# Nanobody mutations against a fungal glutaredoxin domain

Target, a glutaredoxin domain-containing protein from Fungi incertae sedis: MPVKKLLLDLIQKNSTMVFSKSYCPFCNTAKKALSQHKYDFKALELDLEPNGDKIQAQLQALTGQTTVPNIFINQKHIGGCDALLKKLSLENV

Starting nanobody binder, numbered sequentially along the chain: QVQLVETGGGLVQAGGSLRLSCATSGFISNILFAGWYRQAPGKERELVASIFGGGGINYADSVKGRFTISRDNAKNTISLEMNSLKPDDTAVYYCNIGLPKDLGEDNWGQGTQVTVSS

Here is the predicted structure of the unmutated complex.
């Protein structure tokens, strides 16, 4: 399966999409923050995927980001955990 | 197969501006992704700017504030406006497009040369 197609389909089909690694503390922090702010999200755990390394390389090719978590909301590239937390803090009033 | 044609390159003095255009045979109103990349001699192709179907825009740190990516659905084009050009911006520039049903990992045009003289 073409990795680019898989990634773009996931981003299109999920209002919030988190590319993650199951053992990553920043990934867990991001997921917890999304849940606390009532976002429905899908996560793909790259460390558990057969093509995880290829998926991560393609994410870098599409976004310039080499790290996880790598987060999209409504097909907009948000970035990593710090970017998400900043975005969510601006929503708290 | 989506066909891509890059235009707008050329020779320009440092501090100058260029506008690159990417014409595509696919409808860009349905895009999942559009990106501008560049490759200087002896270097790997690197992302310069991207736009996702939901409107998210990303820039390489080296071009932030100087380059602007945009799309024009009516003309079916993706553009890169490049201002305050530096000699380090010298490269062949490529566009790449992702569509819902016509994705190929090797879907690159021939590129357009940008040369910035000091």
């Amino acid at each position: 399966m073409p990795v680019k197609k898989l990634l773009l389909d996931l981003i299109q089909k999920n209002s919030t999409m988190v590319f993650s690694k199951s053992y990553c503390p920043f990934c867990n922090t991001a997921k917890k923050a999304l849940s606390q702010h009532k976002y429905d999200f899908k996560a793909l755990e790259l460390d558990l995927e057969p093509n995880g390394d290829k998926i991560q390389a393609q994410l870098q090719a599409l976004t310039g980001q080499t790290t996880v978590p790598n987060i999209f909301i409504n097909q907009k590239h948000i970035g990593g955990c710090d970017a998400l937390l900043k975005k969510l803090s601006l929503e708290n009033v | 197969q989506v066909q891509l044609v890059e235009t707008g390159g050329g020779l320009v003095q440092a501090g100058g501006s260029l506008r690159l255009s990417c014409a595509t045979s696919g409808f860009i109103s349905n895009i999942l992704f559009a990106g501008w990349y560049r490759q200087a001699p002896g270097k790997e192709r690197e992302l310069v700017a991207s736009i996702f179907g939901g409107g998210g825009i990303n820039y390489a740190d080296s071009v932030k504030g100087r380059f602007t990516i945009s799309r024009d659905n009516a003309k079916n084009t993706i553009s890169l406006e490049m201002n305050s050009l530096k000699p380090d911006d010298t490269a062949v520039y490529y566009c790449n497009i992702g569509l819902p049903k016509d994705l190929g990992e090797d879907n690159w045009g021939q590129g357009t040369q940008v040369t910035v003289s000091s």

All structures and binding effects here, however plausible, are computed predictions rather than measurements.

## Mutant 1

Q: In CDR1, binder L32 packs against target L8 and Q12, and F33 against target L8 and L62. In CDR2, G54 grazes target N74 and Q75. Does predicted binding survive L32K, F33D and G54S intact?

A: No, it weakens sharply, with no reliable pose. Placing charges against leucines is a plausible cause, though the mutations are not separated. The starting design remains the template, meaning the best design so far.

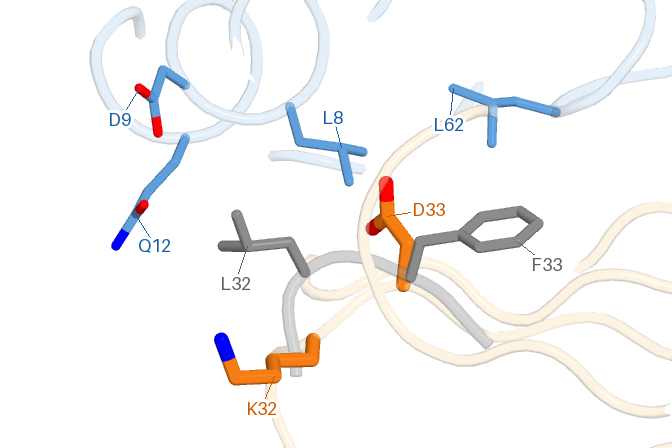
L32K and F33D near target L8, D9, Q12 and L62, with old side chains gray, new ones orange and target residues blue. Throughout, dashed lines are the polar contacts of just the one model drawn; the discussion ignores those that don't recur across predictions.

## Mutant 2

Q: Binder F52 in CDR2 rests against target L8, L62, T63, F72 and H77, while G104 in CDR3 skims target K4. How does the F52Y, G104W mutant fare against the template?

A: It is predicted to fare far worse, with no dependable pose. The hydroxyl may suit this largely nonpolar site poorly, or the tryptophan may lack room. The template stays.

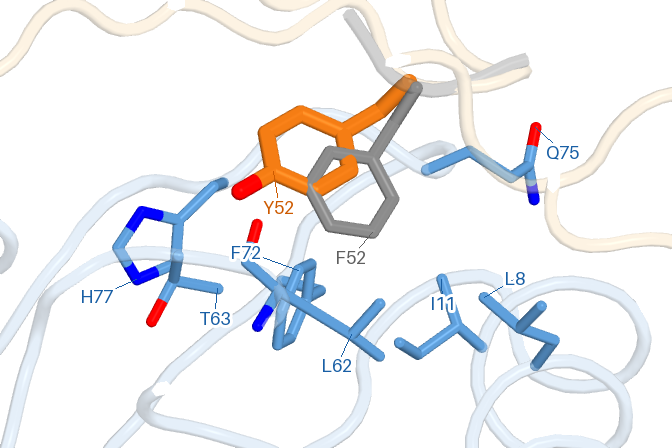
F52Y among target L8, L62, T63, F72 and H77, overlaid on the template's pose.

## Mutant 3

Q: Binder F33 lies against target L8 and L62. Would F33I likely compromise the binder's hold?

A: Yes, the predicted hold loosens, so F33 stays. Isoleucine reaches the same leucines, but hydrogen bonds vanish from binder Y37 to the target A61 backbone and from binder N96 to target K4. The ring's shape may help seat the surrounding interface.

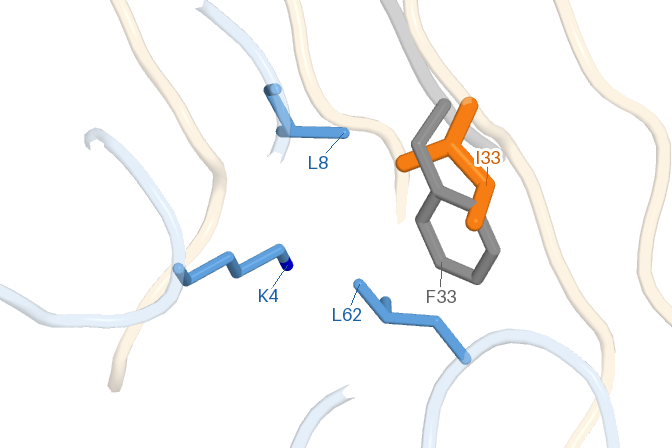
F33I beside target K4, L8 and L62.

## Mutant 4

Q: Binder G53 in CDR2 only brushes target Q75. Would the binder bind better or worse after G53P?

A: Worse, by prediction, and the template stands. Proline makes the same faint contact, so the contacts offer no explanation. Its ring may restrict the loop's backbone unfavorably.

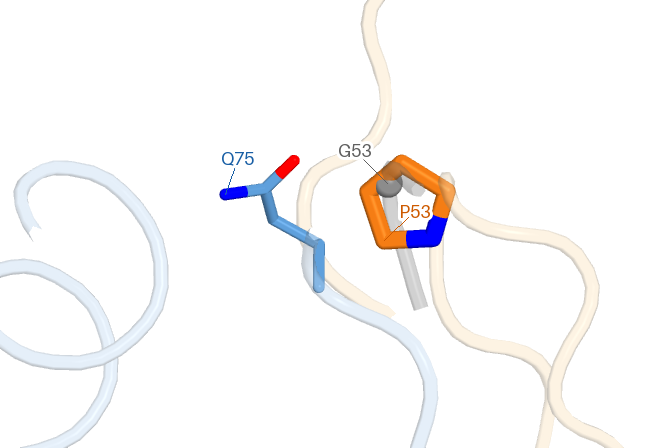
G53P near target Q75.

## Mutant 5

Q: Binder G54 sits at the edge of the target loop carrying N74 and Q75. What is the expected binding outcome of G54Q?

A: Impaired binding, even though the glutamine packs against target Q75 and binder F52 gains contact with target I11. The turn may need glycine's flexibility more than extra contact. G54 stays.

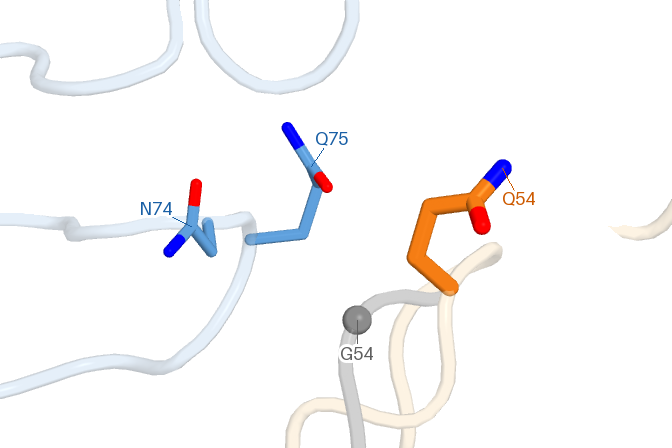
G54Q beside target N74 and Q75.

## Mutant 6

Q: Binder P100 in CDR3 has only slight contact with target K5. Does predicted binding survive P100R intact?

A: Yes, and it improves, so P100R enters the template. The arginine hydrogen-bonds to target Q75 and forms a backbone hydrogen bond with target Q12. Binder L103 gains packing against target D9, while N58 loses its packing against target H77. Replacing rigid proline with a long hydrogen-bond donor probably lets CDR3 reach these glutamines.

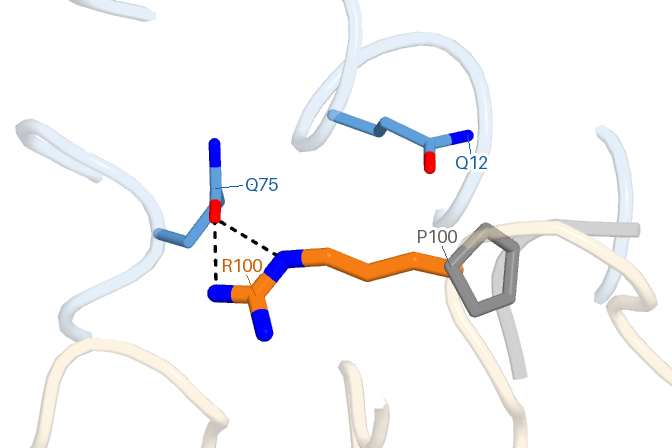
P100R with target Q12 and Q75, the old binder overlaid on the new pose.

## Mutant 7

Q: Binder F52 contacts target L62, T63, F72 and H77. G54 now shares a backbone-to-backbone hydrogen bond with target Q75, and G98 in CDR3 grazes target L8. How does the F52I, G54Y, G98Y mutant fare?

A: Far worse in the prediction, with no credible pose. Losing the ring at 52 could leave a gap, and either tyrosine could crowd space that glycine leaves free. None is carried forward.

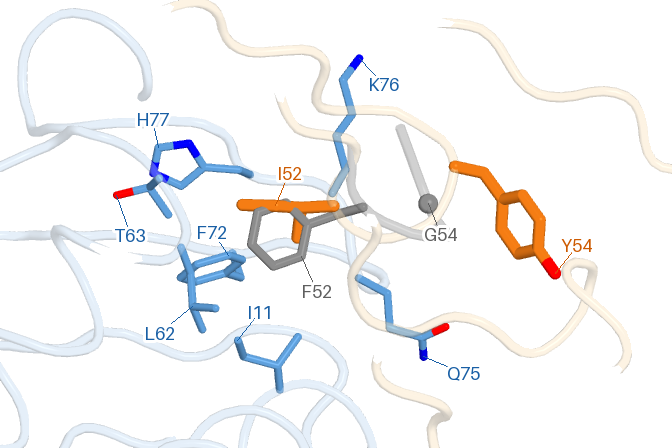
F52I and G54Y near target L62, T63, F72, Q75 and H77, overlaid on the template's pose.

## Mutant 8

Q: Binder I57 in CDR2 has no lasting target contact, and I97 in CDR3 just reaches target K4. Would I57T with I97L likely compromise the hold?

A: Unlikely; the predicted hold tightens, and both join the template. T57 still makes no consistent contact, while L97 forms a backbone hydrogen bond with target K4. Leucine may let the backbone settle more favorably, but neither mutation is tested alone.

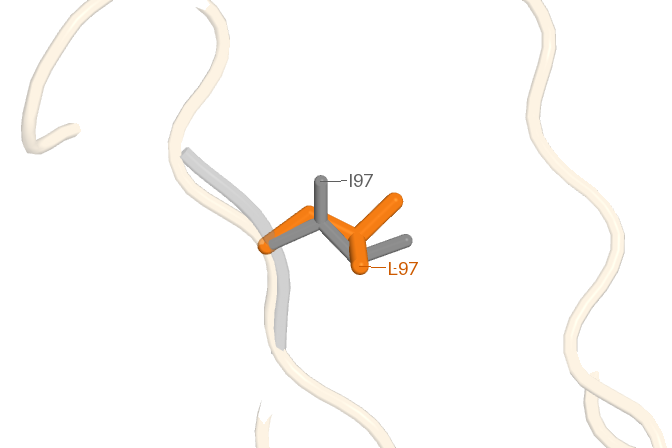
I97L, with no target residue close enough to draw.

## Mutant 9

Q: Binder G54 and R100 both hydrogen-bond to target Q75, the glycine through its backbone. Would the binder bind better or worse after G54T and R100H?

A: Much worse, the model suggests, and the template stands. T54 merely brushes target N74, and H100 makes a backbone hydrogen bond with target K5. Binder F52 trades target H77 for L8 and I11, and binder L103 leaves target L8 and D9. Releasing Q75 may let the whole binder shift.

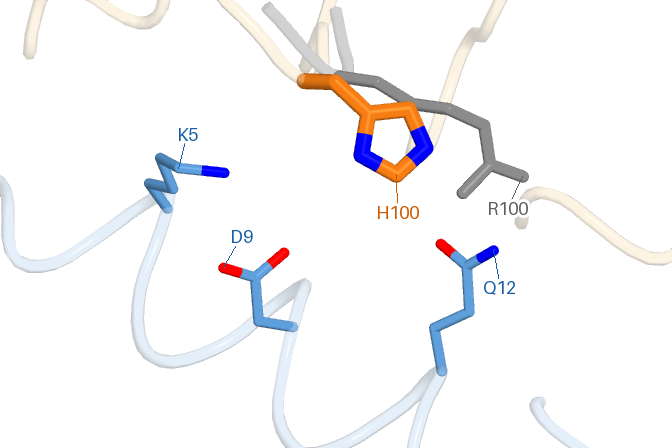
R100H near target K5, D9 and Q12, the old binder overlaid on the new pose.

## Mutant 10

Q: Binder G54 pairs with the target Q75 backbone, and L103 in CDR3 covers target K5, L8 and D9. What is the expected outcome of G54S with L103Q?

A: Severely impaired binding, so neither is kept. S54 bonds to the target N74 backbone instead, and Q103 makes no stable contact. Binder D102 picks up target K5, but F33 loses target L8. Uncovering that leucine probably costs hydrophobic contact, though the serine may share the blame.

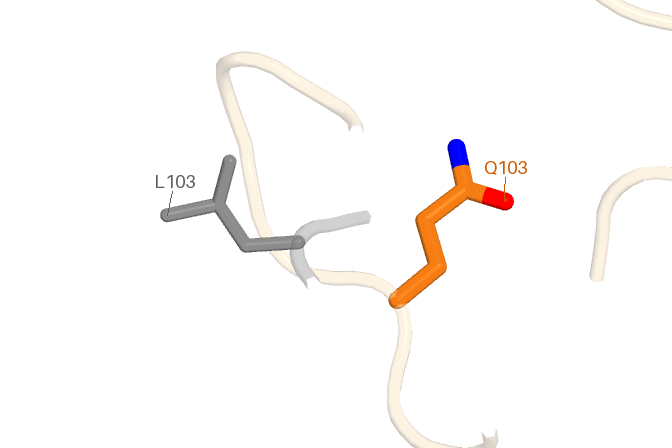
L103Q, the old binder overlaid on the new pose, with no target residue close enough to draw.

## Mutant 11

Q: Binder E105 in CDR3 makes only glancing contact with target K4. Does predicted binding survive E105R intact?

A: Yes, about unchanged, and the template keeps E105. Arginine is just as marginal a contact, which probably explains why reversing the charge matters so little.

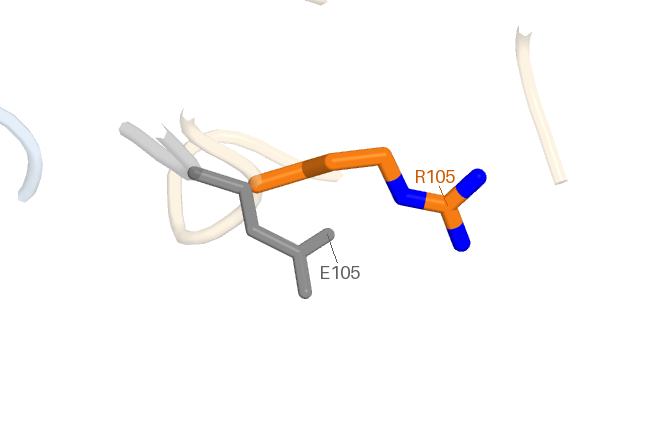
E105R, with no target residue close enough to draw.

## Mutant 12

Q: Binder L32 packs against target L8, Q12 and Q75. S50 in CDR2 hydrogen-bonds to the target L62 backbone, and G104 skims target K4 and K5. How does the L32F, S50T, G104D mutant fare?

A: It is predicted to fare far worse, and the template stays. Yet F32 adds target I11, T50 keeps its bond and packs against target L62, and D104 forms a salt bridge with target K5. These gains do not explain the result; strain from bulkier residues is one possibility.

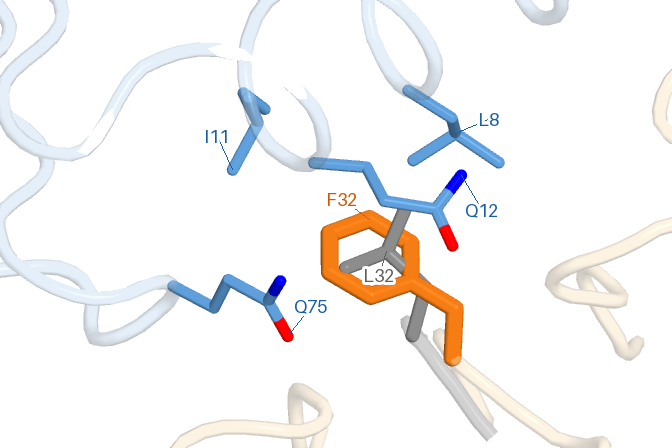
L32F against target L8, I11, Q12 and Q75.

## Mutant 13

Q: Binder G98 lies just within reach of target L8. Would G98V likely compromise the hold?

A: Yes, severely in the prediction, so the template is unchanged. Valine packs against target L8, but binder Y37 and N58 lose their hydrogen bonds to target A61 and H77. Framework residue L47 moves from target T63 to L62. In this template, the added bulk may tilt the binder.

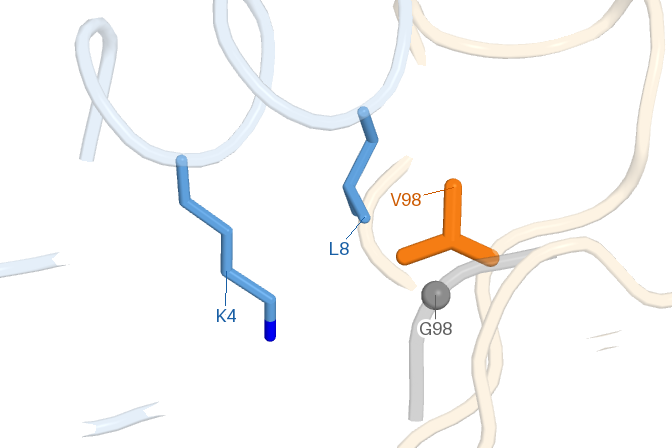
G98V near target K4 and L8.

## Mutant 14

Q: Binder G55 in CDR2 brushes target Q75, K76 and H77, and L97 has a backbone hydrogen bond with target K4. Would the binder bind better or worse after G55A and L97M?

A: Far worse, according to the prediction, and neither is kept. A55 has no lasting contact, M97 loses the bond to K4, and binder G54 loses its bond to target Q75. Alanine may reshape the neighboring turn, although its effect is not isolated.

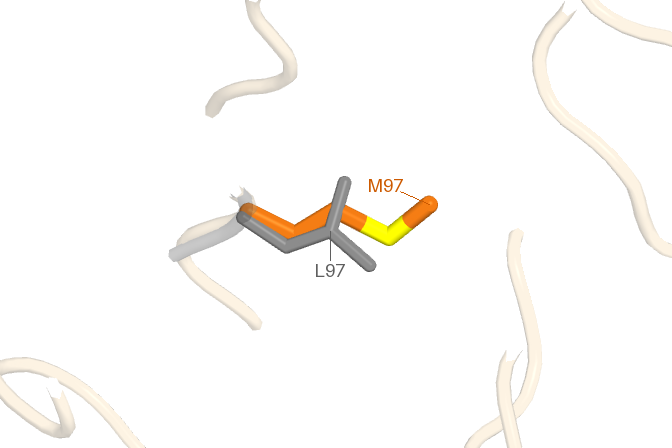
L97M, with no target residue close enough to draw.

## Mutant 15

Q: Binder G54 and R100 hydrogen-bond to target Q75, while G104 grazes target K4 and K5. What is the expected outcome of G54Q, R100H and G104W?

A: Greatly impaired binding, with no trustworthy pose. G54Q is already unfavorable alone in an earlier template, while histidine's shorter reach and tryptophan's bulk may add to the cost. The template stays.

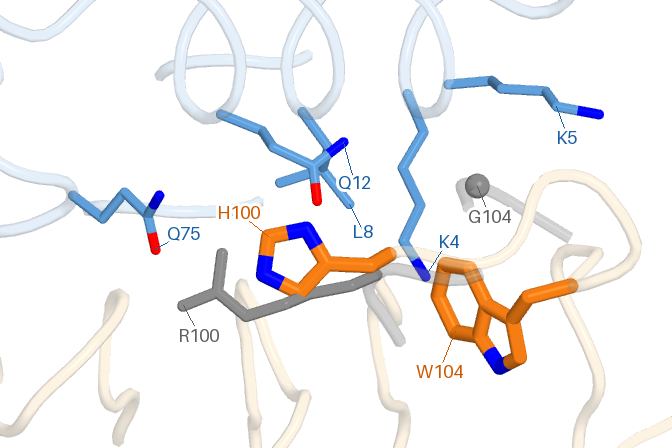
G104W and R100H near target K4, K5, L8, Q12 and Q75, overlaid on the template's pose.

## Mutant 16

Q: Binder G53, G98 and E105 lightly touch target Q75, L8 and K4, respectively. Does predicted binding survive G53S, G98V and E105R intact?

A: Yes, and it improves, so all three enter the template. S53 still only brushes Q75, V98 packs against L8, and R105 has no stable contact. Binder D106 gains packing against target K4 and N58 against target H77, while F33 leaves L8 and L97 loses its bond to K4.

Alone, G98V is strongly unfavorable and E105R neutral, and G53S is untested. The combination may let the loops accommodate valine, but no single mutation can take the credit.

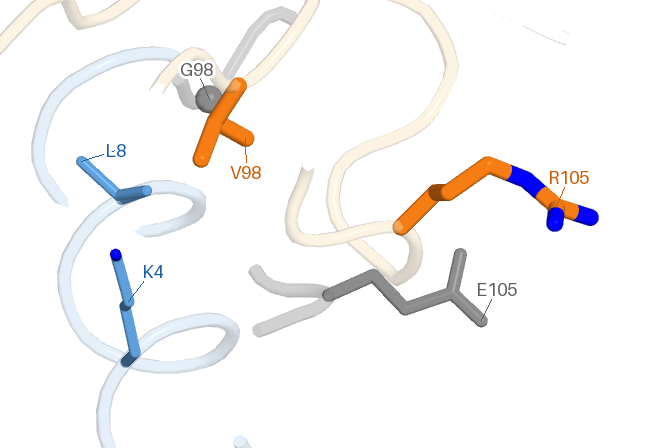
G98V and E105R with target K4 and L8.

## Mutant 17

Q: Binder F33 rests on target L62, S53 brushes target Q75, and G54 bonds to the Q75 backbone. How does the F33W, S53Q, G54Y mutant fare?

A: It is predicted to fare far worse, with no reliable pose. Each mutation adds bulk, so crowding is plausible, though its source is unclear. None is kept.

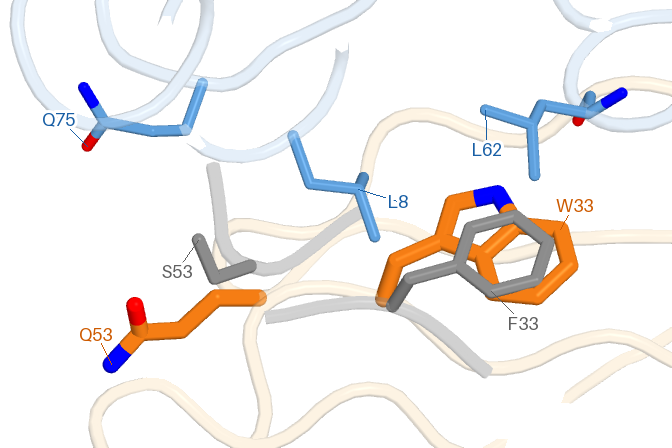
F33W and S53Q near target L8, L62 and Q75, overlaid on the template's pose.

## Mutant 18

Q: Binder L32 contacts target L8, Q12 and Q75, and F52 contacts target T63, F72 and H77. R100 has a backbone hydrogen bond with target Q12. Would L32V, F52L and R100S likely compromise the hold?

A: Yes, the predicted hold weakens greatly, and no dependable pose emerges. All three side chains shrink, which may leave the interface underfilled. The template stands.

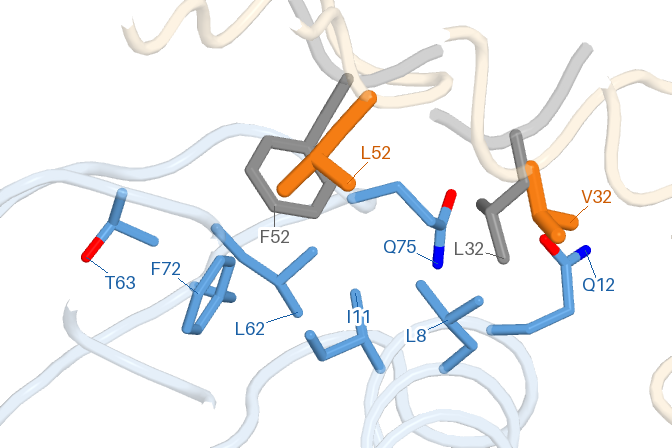
F52L and L32V near target L8, I11, Q12, L62, T63, F72 and Q75.

## What this target wants

The best design is mutant 16, carrying G53S, I57T, I97L, G98V, P100R and E105R. Its modelled interface is confident, and it is predicted to bind far better than the start.

Final sequence: QVQLVETGGGLVQAGGSLRLSCATSGFISNILFAGWYRQAPGKERELVASIFSGGGTNYADSVKGRFTISRDNAKNTISLEMNSLKPDDTAVYYCNLVLRKDLGRDNWGQGTQVTVSS

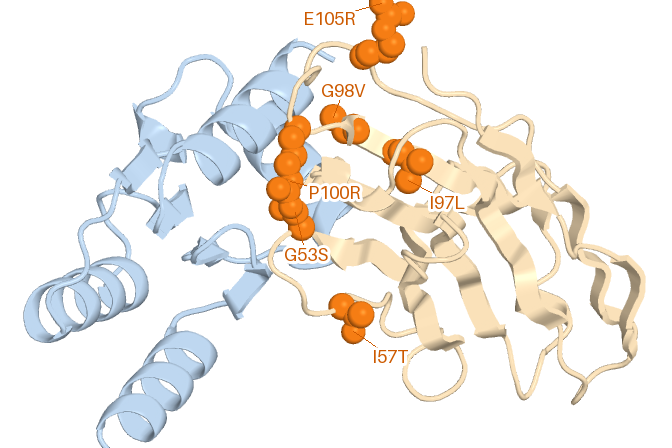
The final complex, with the target pale blue, the binder pale orange and side chains that differ from the start as orange spheres.

The predictions favor nonpolar cover for target L8, supplied by binder L32, L103 and, only alongside its companion mutations, V98. They favor phenylalanine at binder 33, against target L62, and at 52, against target T63, F72 and H77, although only position 33 is tested alone.

Polar contacts surround this core. Binder Y37 and S50 bond to the target backbone at A61 and L62, N58 bonds to target H77, and N96 and acidic D106 engage target K4. Arginine at binder 100, linked to target Q12 by a backbone hydrogen bond, is the only mutation predicted to help by itself. Glycine is favored at binder 54, where it pairs with the target Q75 backbone; every mutant replacing it fares worse.

The predictions argue against proline at binder 53 and, less certainly because the mutations come in groups, against charges at 32 and 33, a polar residue at 103, or replacing G55 or G104. Added contact alone is a poor guide, since a new salt bridge or extra packing can accompany much weaker predicted binding.